# Antibody Fv replacements against a bacterial nucleotidyltransferase domain-containing protein

The target, a bacterial nucleotidyltransferase domain-containing protein: MDDTYIYSLAEEIKRKFNPEKIILFGSYAYGTPGEDSDIDLLVIMDTDLSVKEQAFLIRRELNSSIPIDILVKTPGEIEERFKLGDFFIKKIIEKGIVL

The starting Fv: VH: DVQLQESGPSLVKPSQTLSLTCSVTGDSVDRRLYSWIRKFPGNRLEYMGYVFALGRTGYNPSLKSRISITRDTSKNQYYLDLNSVTTEDTATYYCANGLLDYWGQGTLVTVSA VL: DIVLTQSPATLSVTPGNSVSLSCRASQSLFSHLHWYQQKSHESPRLLIKFADDLESGIPSRFSGSGSGTDFTLSINSVETEDFGMYFCQQSYSSPFTFGGGTKLEIK

Structure prediction before any mutation:
């Protein structure tokens, strides 16, 4: 797995769903990915669906044979969790790779 | 309104290092994936490699350890170094951004004694 | 490396007629295949992203289709400005690879 494929997936999401931002996190962003590591993407977007339903639609549209973990959060959710000191969200925002 | 411009020598001698600069305007060089591509005589295109976020690089295995791609975010530039060139490295060299959305003009580099 | 085979190598056409250019991949790309035009003394220009997504500013006479291993670039009513080289390029696997090109020339 290399960065060019991850970048290509992010561009596909951008064209199909027009998110505000996509951030790569986890081992592919700041660790050492192993053979069993998923690609972890945070997709920040507004949606009329639940964030879990939106994540499911994104995974379906990618048609990827490679394991991808899609996490959808709205901009408001991100702002709120960041202010509350959510370590998980803060690390993604501060250390993740914006695609 | 991203613009990329290659610069560097047009003639390099065999066994030397070919060094090129890509100057980027309209985007930050550390924000996206930035690539080098070359076109040989006879219209064959070869992807050479990239520099990405946090300075992470990836290189075409065909270039082995001869290639190095680096960047300078303060100048908004990125660079190609290709060591130990031969006449087979004669090509037009391009810088490009993202999924190769924007390309520079290209610069012809001739490797000749 | 993923091999992209373009055919034909040269395509002669009278302006006003329509053409189709083929790109075949050695393995499935899904939709991660892109098309470029390159005229003499110019850099490549992106025409189509992700098999069928026409790039902004490209004339609507260009269209793309296909998925998996077989892809087609179609040009309806070829104009004199369309003559030149056409390349396909895949972004599914490292390294990115290009097809050998199709030269579109006046008949």
């Amino acid at each position: 797995m290399d960065d060019t494929y991850i970048y290509s997936l992010a561009e596909e999401i951008k064209r199909k769903f027009n998110p505000e931002k996509i951030i790569l996190f986890g081992s592919y962003a700041y660790g050492t990915p192993g053979e069993d590591s998923d690609i972890d993407l945070l997709v920040i977007m507004d949606t009329d669906l639940s964030v879990k339903e939106q994540a499911f639609l994104i995974r379906r549209e990618l048609n990827s044979s490679i394991p991808i973990d899609i996490l959808v959060k709205t901009p408001g959710e991100i702002e709120e969790r960041f202010k509350l000191g959510d370590f998980f969200i803060k690390k993604i925002i501060e250390k993740g790779i914006v695609l | 309104d991203v613009q990329l411009q290659e610069s560097g020598p047009s003639l390099v001698k065999p066994s030397q290092t070919l060094s090129l600069t890509c100057s980027v305007t309209g985007d930050s060089v550390d924000r996206r994936l930035y690539s080098w591509i070359r076109k040989f005589p006879g219209n064959r295109l070869e992807y050479m490699g990239y520099v990405f976020a946090l300075g992470r690089t990836g290189y075409n295995p065909s270039l082995k350890s001869r290639i190095s791609i680096t960047r300078d975010t303060s100048k908004n530039q990125y660079y190609l170094d290709l060591n130990s060139v031969t006449t087979e490295d004669t090509a037009t060299y391009y810088c490009a951004n993202g999924l190769l959305d924007y390309w520079g003009q290209g610069t012809l580099v001739t490797v000749s004694a | 490396d993923i091999v992209l085979t373009q055919s034909p190598a040269t395509l002669s056409v009278t302006p006003g007629n329509s053409v189709s250019l083929s790109c075949r991949a050695s393995q499935s790309l899904f939709s991660h295949l892109h098309w470029y035009q390159q005229k003499s003394h110019e850099s490549p220009r992106l025409l189509i992203k992700f098999a069928d997504d026409l790039e902004s500013g490209i004339p609507s006479r260009f269209s793309g289709s296909g998925s998996g291993t077989d892809f087609t670039l179609s040009i309806n009513s070829v104009e004199t400005e369309d003559f030149g080289m056409y390349f396909c390029q895949q972004s599914y696997s490292s390294p990115f690879t290009f097809g050998g090109g199709t030269k579109l020339e006046i008949k």

The site centers on the target's N-terminal helix, from D3 to R15, with nearby residues including Y28, N63, I97 and L99. The heavy chain faces mainly D3, T4, Y7 and the C-terminus, and the light chain mainly Y5, S8, E11, E12 and R15.

Antibody residues carry the prefix H: or L:, and unprefixed residues are the target's. Numbering is sequential along each chain. All structures and outcomes are computed, with each replacement's effect inferred from a predicted interface rather than measured. Each mutant is compared with the parent sequence, meaning the best design so far.

## H:G98A

H:G98A leaves predicted binding about the same, and the parent sequence stays. The CDR-H3 glycine only grazes Y7, whereas alanine rests against it. L:D52 also gains a salt bridge to R15, but some packing on I97 and S8 disappears, so gains and losses may cancel.

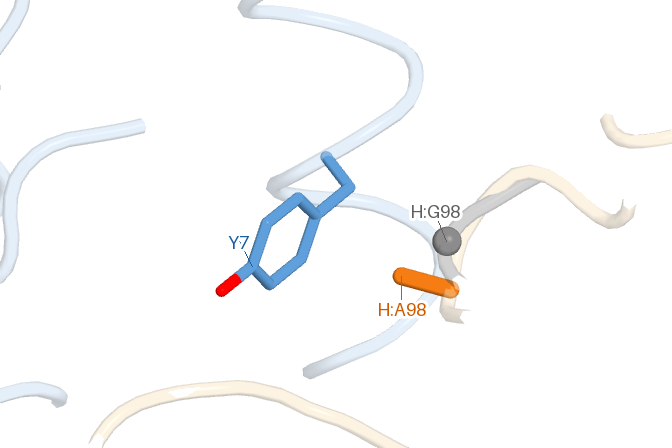
H:G98A beside Y7, with the old binder laid onto the new pose; the old side chain is gray, the new one orange and target residues blue. Here and below, any dashes link polar atoms that lie close in one sampled model; the text goes by what most predictions agree on, which may be fewer bonds.

## H:F52D

H:F52D is predicted to weaken binding greatly. This CDR-H2 ring lies against D3, Y7, I97 and L99, and the mutant cannot be placed reliably. Aspartate probably fails to cover the hydrophobic patch while bringing a like charge toward D3.

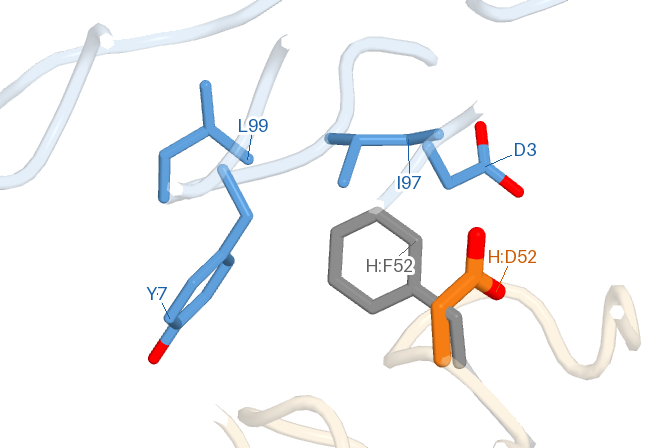
H:F52D laid onto the parent's pose, with D3, Y7, I97 and L99.

## L:F50R

The calculation disfavors L:F50R. The CDR-L2 phenylalanine spans E11, E12 and R15. Arginine could in principle pair with the glutamates, but no dependable pose emerges. The aliphatic parts of these side chains may prefer a flat ring, and R15 may repel the new charge.

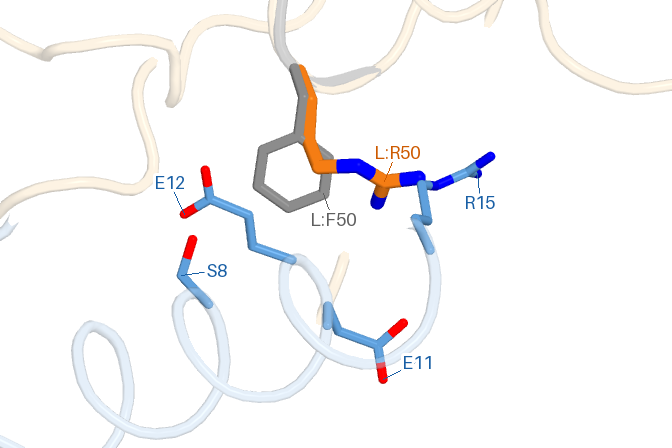
L:F50R laid onto the parent's pose, with S8, E11, E12 and R15.

## H:R56V

H:R56V is strongly disfavored by the calculation. From CDR-H2, the arginine forms a salt bridge with D3 and a hydrogen bond to the Y28 backbone. A short, nonpolar valine can make neither, which plausibly explains why the mutant's placement is uncertain.

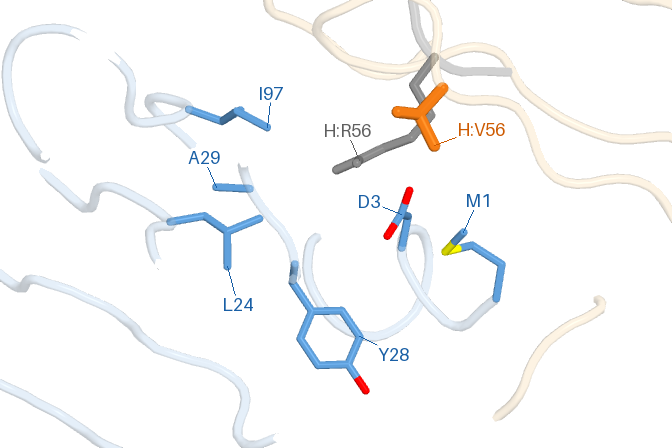
H:R56V among M1, D3, L24, Y28, A29 and I97.

## H:L33Y

Much weaker binding is predicted for H:L33Y. The CDR-H1 leucine nestles against T4 and Y7, one helical turn apart. Tyrosine may be too bulky there, although without a trustworthy pose a clash remains a guess.

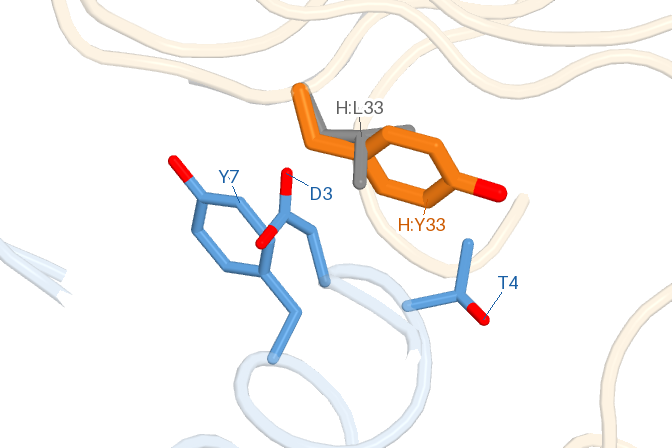
H:L33Y with D3, T4 and Y7.

## L:S91M

The calculation heavily disfavors L:S91M. This CDR-L3 serine hydrogen-bonds to S8, and the mutant has no well-defined binding mode. Methionine removes the hydroxyl and probably crowds a close approach to the helix.

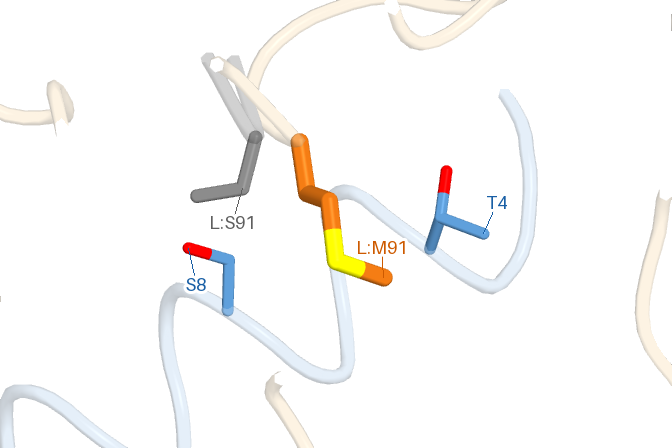
L:S91M laid onto the parent's pose, with T4 and S8.

## L:H32R

L:H32R is predicted to weaken binding sharply. The CDR-L1 histidine sits on S8 and hydrogen-bonds to both S8 and E12. The mutant's contacts are uncertain. Arginine complements E12 in charge, but is probably too long to bridge both residues as the compact imidazole does.

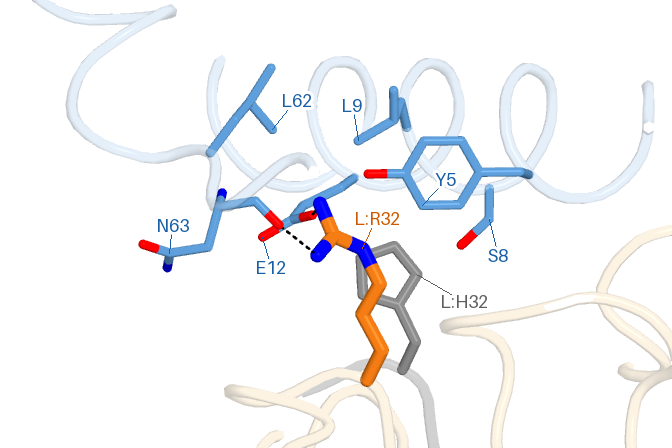
H32R on the light chain, among Y5, S8, L9, E12, L62 and N63.

## H:L99S

Weaker binding is predicted for H:L99S. The CDR-H3 leucine covers Y7, S8 and E11 in the middle of the helix. Serine gives no convincing pose, presumably because it is too small and polar to replace that packing.

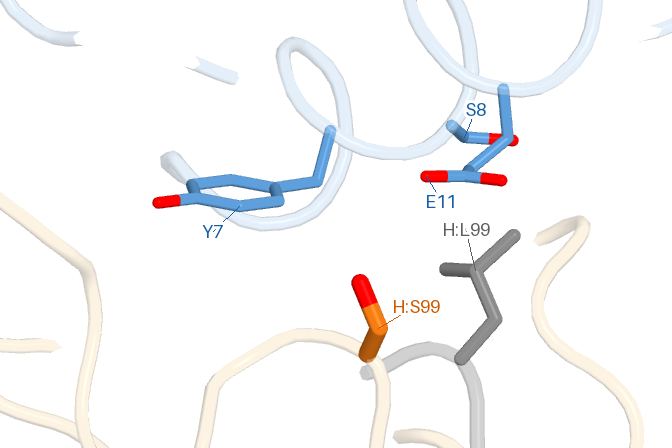
H:L99S facing Y7, S8 and E11.

## H:G98N

H:G98N is disfavored by the calculation. Glycine makes little contact with Y7 and the mutant's orientation is unresolved, so contacts do not explain the result. Since alanine is tolerated, the amide's bulk or polarity may be responsible.

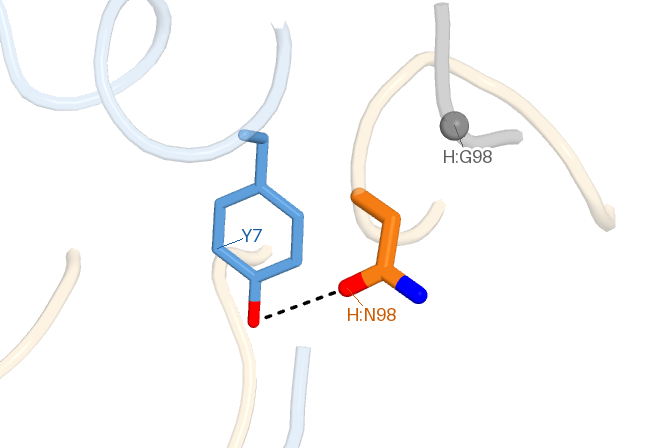
H:G98N beside Y7.

## L:Y92M

L:Y92M is predicted to strengthen binding and enters the parent sequence. The CDR-L3 tyrosine lies against Y5 and hydrogen-bonds to S65, while methionine keeps only the Y5 contact. Elsewhere, H:R56 gains a hydrogen bond to the A29 backbone and packing against I97. A flexible side chain at Y5 may let the whole Fv settle better.

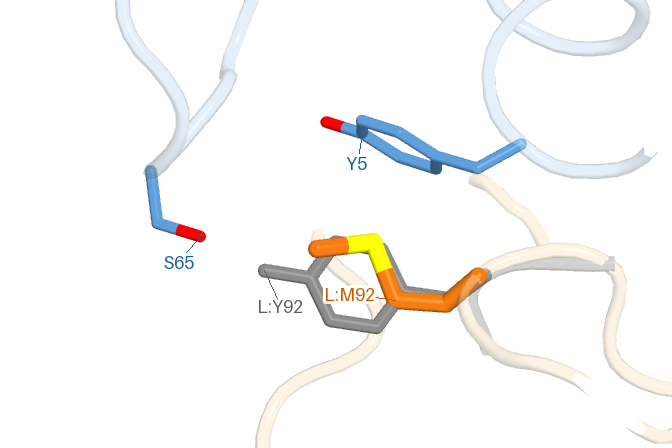
L:Y92M with Y5 and S65.

## L:S31T

The calculation is essentially indifferent to L:S31T, so serine stays. Both residues merely brush E12 from CDR-L1, and the added methyl group appears to find nothing useful to touch.

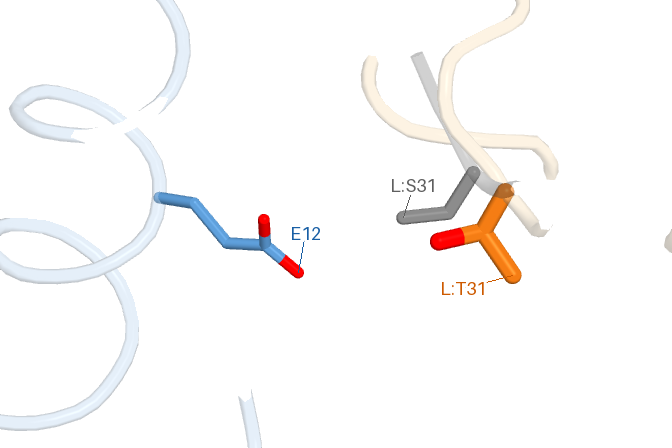
L:S31T beside E12.

## H:G98S

H:G98S is predicted to weaken binding greatly. Glycine's glancing contact with Y7 offers little explanation, and the mutant cannot be positioned with confidence. Size alone does not fit, since the larger asparagine costs less, albeit in an earlier parent sequence. Taken with alanine, the results suggest that polar groups are poorly accommodated here.

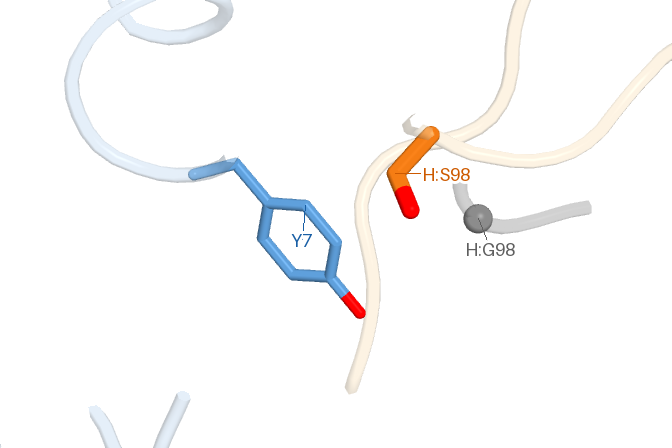
H:G98S beside Y7.

## L:F30G

The calculation favors L:F30G, and it is carried forward with L:Y92M. The CDR-L1 ring leans on N63 in a target loop, which glycine hardly reaches. No new contact accounts for the gain. The ring may fit awkwardly against this polar loop, or glycine may let CDR-L1 relax.

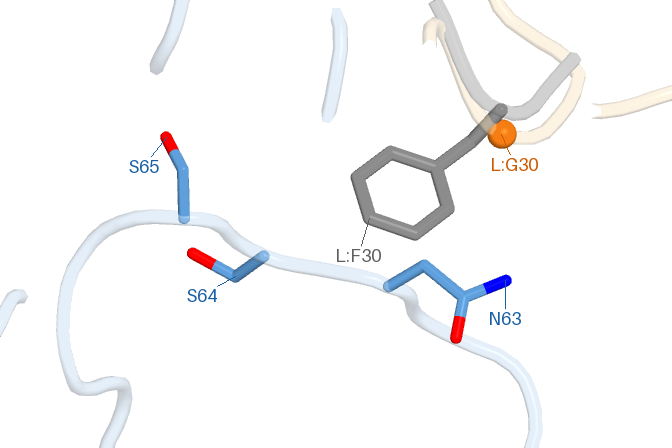
L:F30G near N63, S64 and S65.

## H:R32P

Stronger binding is predicted for H:R32P, which joins the parent sequence. The CDR-H1 arginine only skims Y7, whereas proline fits against both Y7 and the target's L99. A compact nonpolar ring seems to suit this patch well enough to outweigh a lost hydrogen bond between L:S94 and D2.

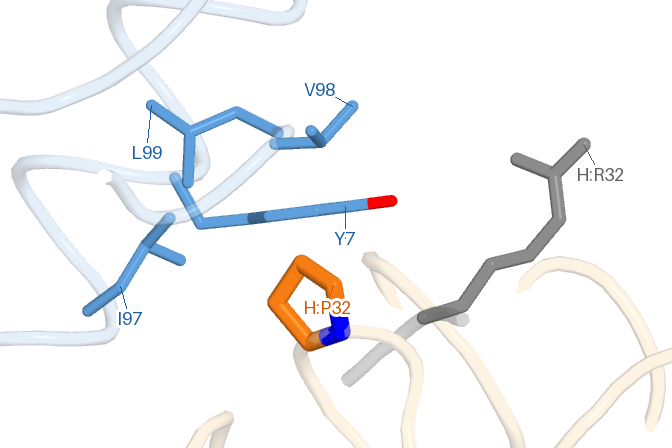
H:R32P with Y7, I97, V98 and L99.

## H:Y50M

H:Y50M is strongly disfavored by the calculation. Methionine preserves this CDR-H2 tyrosine's packing against D3 and T4 but loses its hydrogen bond to D3. That points to the hydroxyl as important, though the ring's rigidity may also contribute.

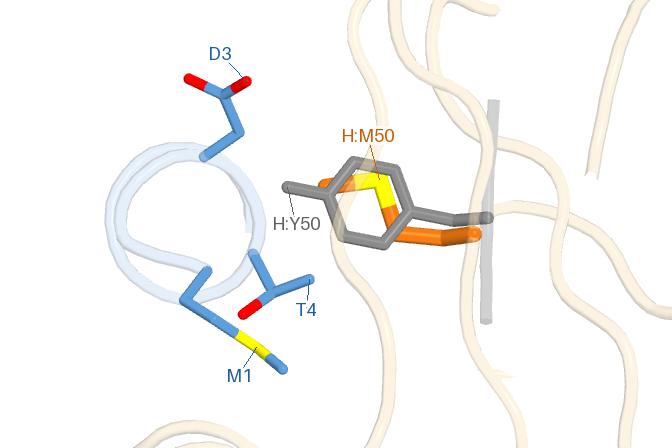
H:Y50M with M1, D3 and T4.

## H:P32F

H:P32F is predicted to weaken binding, so proline stays. Phenylalanine keeps the Y7 contact but gives up the target's L99, which H:F52 picks up. Farther away, the L:K49 salt bridge to E11 breaks, H:D101 approaches the like charge of E11, and L:H32 and L:D53 lose their packing on E12 and R15, respectively. The larger ring may shift the Fv against the helix.

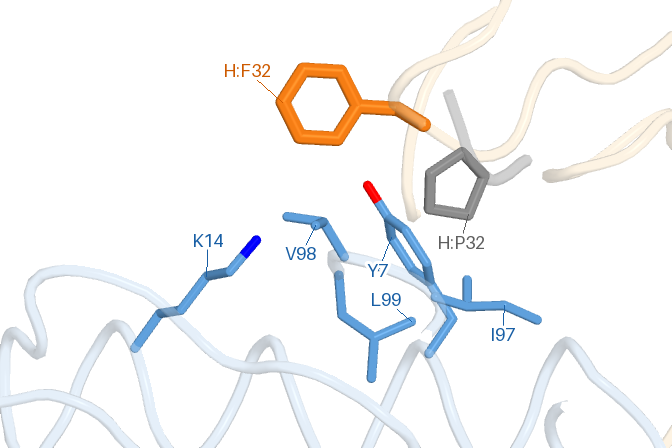
H:P32F among Y7, K14, I97, V98 and L99.

## The design with H:R32P, L:F30G and L:Y92M

The best design carries these three replacements, and the calculation favors it strongly over the starting Fv.

Its sequence: VH: DVQLQESGPSLVKPSQTLSLTCSVTGDSVDRPLYSWIRKFPGNRLEYMGYVFALGRTGYNPSLKSRISITRDTSKNQYYLDLNSVTTEDTATYYCANGLLDYWGQGTLVTVSA VL: DIVLTQSPATLSVTPGNSVSLSCRASQSLGSHLHWYQQKSHESPRLLIKFADDLESGIPSRFSGSGSGTDFTLSINSVETEDFGMYFCQQSMSSPFTFGGGTKLEIK

The modelled interface is confident, although whether the Fv really binds is unknown.

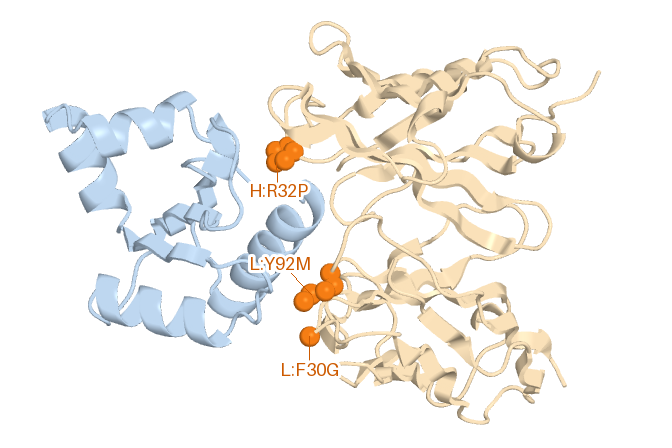
The final complex, with the target pale blue, the binder pale orange and side chains that differ from the start as orange spheres.

## What this target wants from a binder

The predictions favor closely fitted polar partners along the helix. H:Y50 offers D3 a hydroxyl and H:R56 offers it a positive charge. The small L:S91 hydrogen-bonds to S8, and the compact L:H32 bridges S8 and E12. The replacement tried at each of these positions carries a large predicted cost.

Around Y7 and the target's C-terminus, the calculation prefers nonpolar side chains of matching size: leucine at H:33 and H:99, phenylalanine at H:52, and proline over arginine or phenylalanine at H:32. On the light chain it favors an aromatic ring at L:50 across E11, E12 and R15, methionine at L:92 against Y5, and glycine at L:30 near N63.

The predictions argue against extra bulk at H:32 or H:33, polar residues at H:52, H:98 or H:99, and arginine at L:32 or L:50, despite the nearby glutamates. Contacts with the N63 to S65 loop appear dispensable, whereas the hydrogen bonds to D3 and S8 appear worth preserving.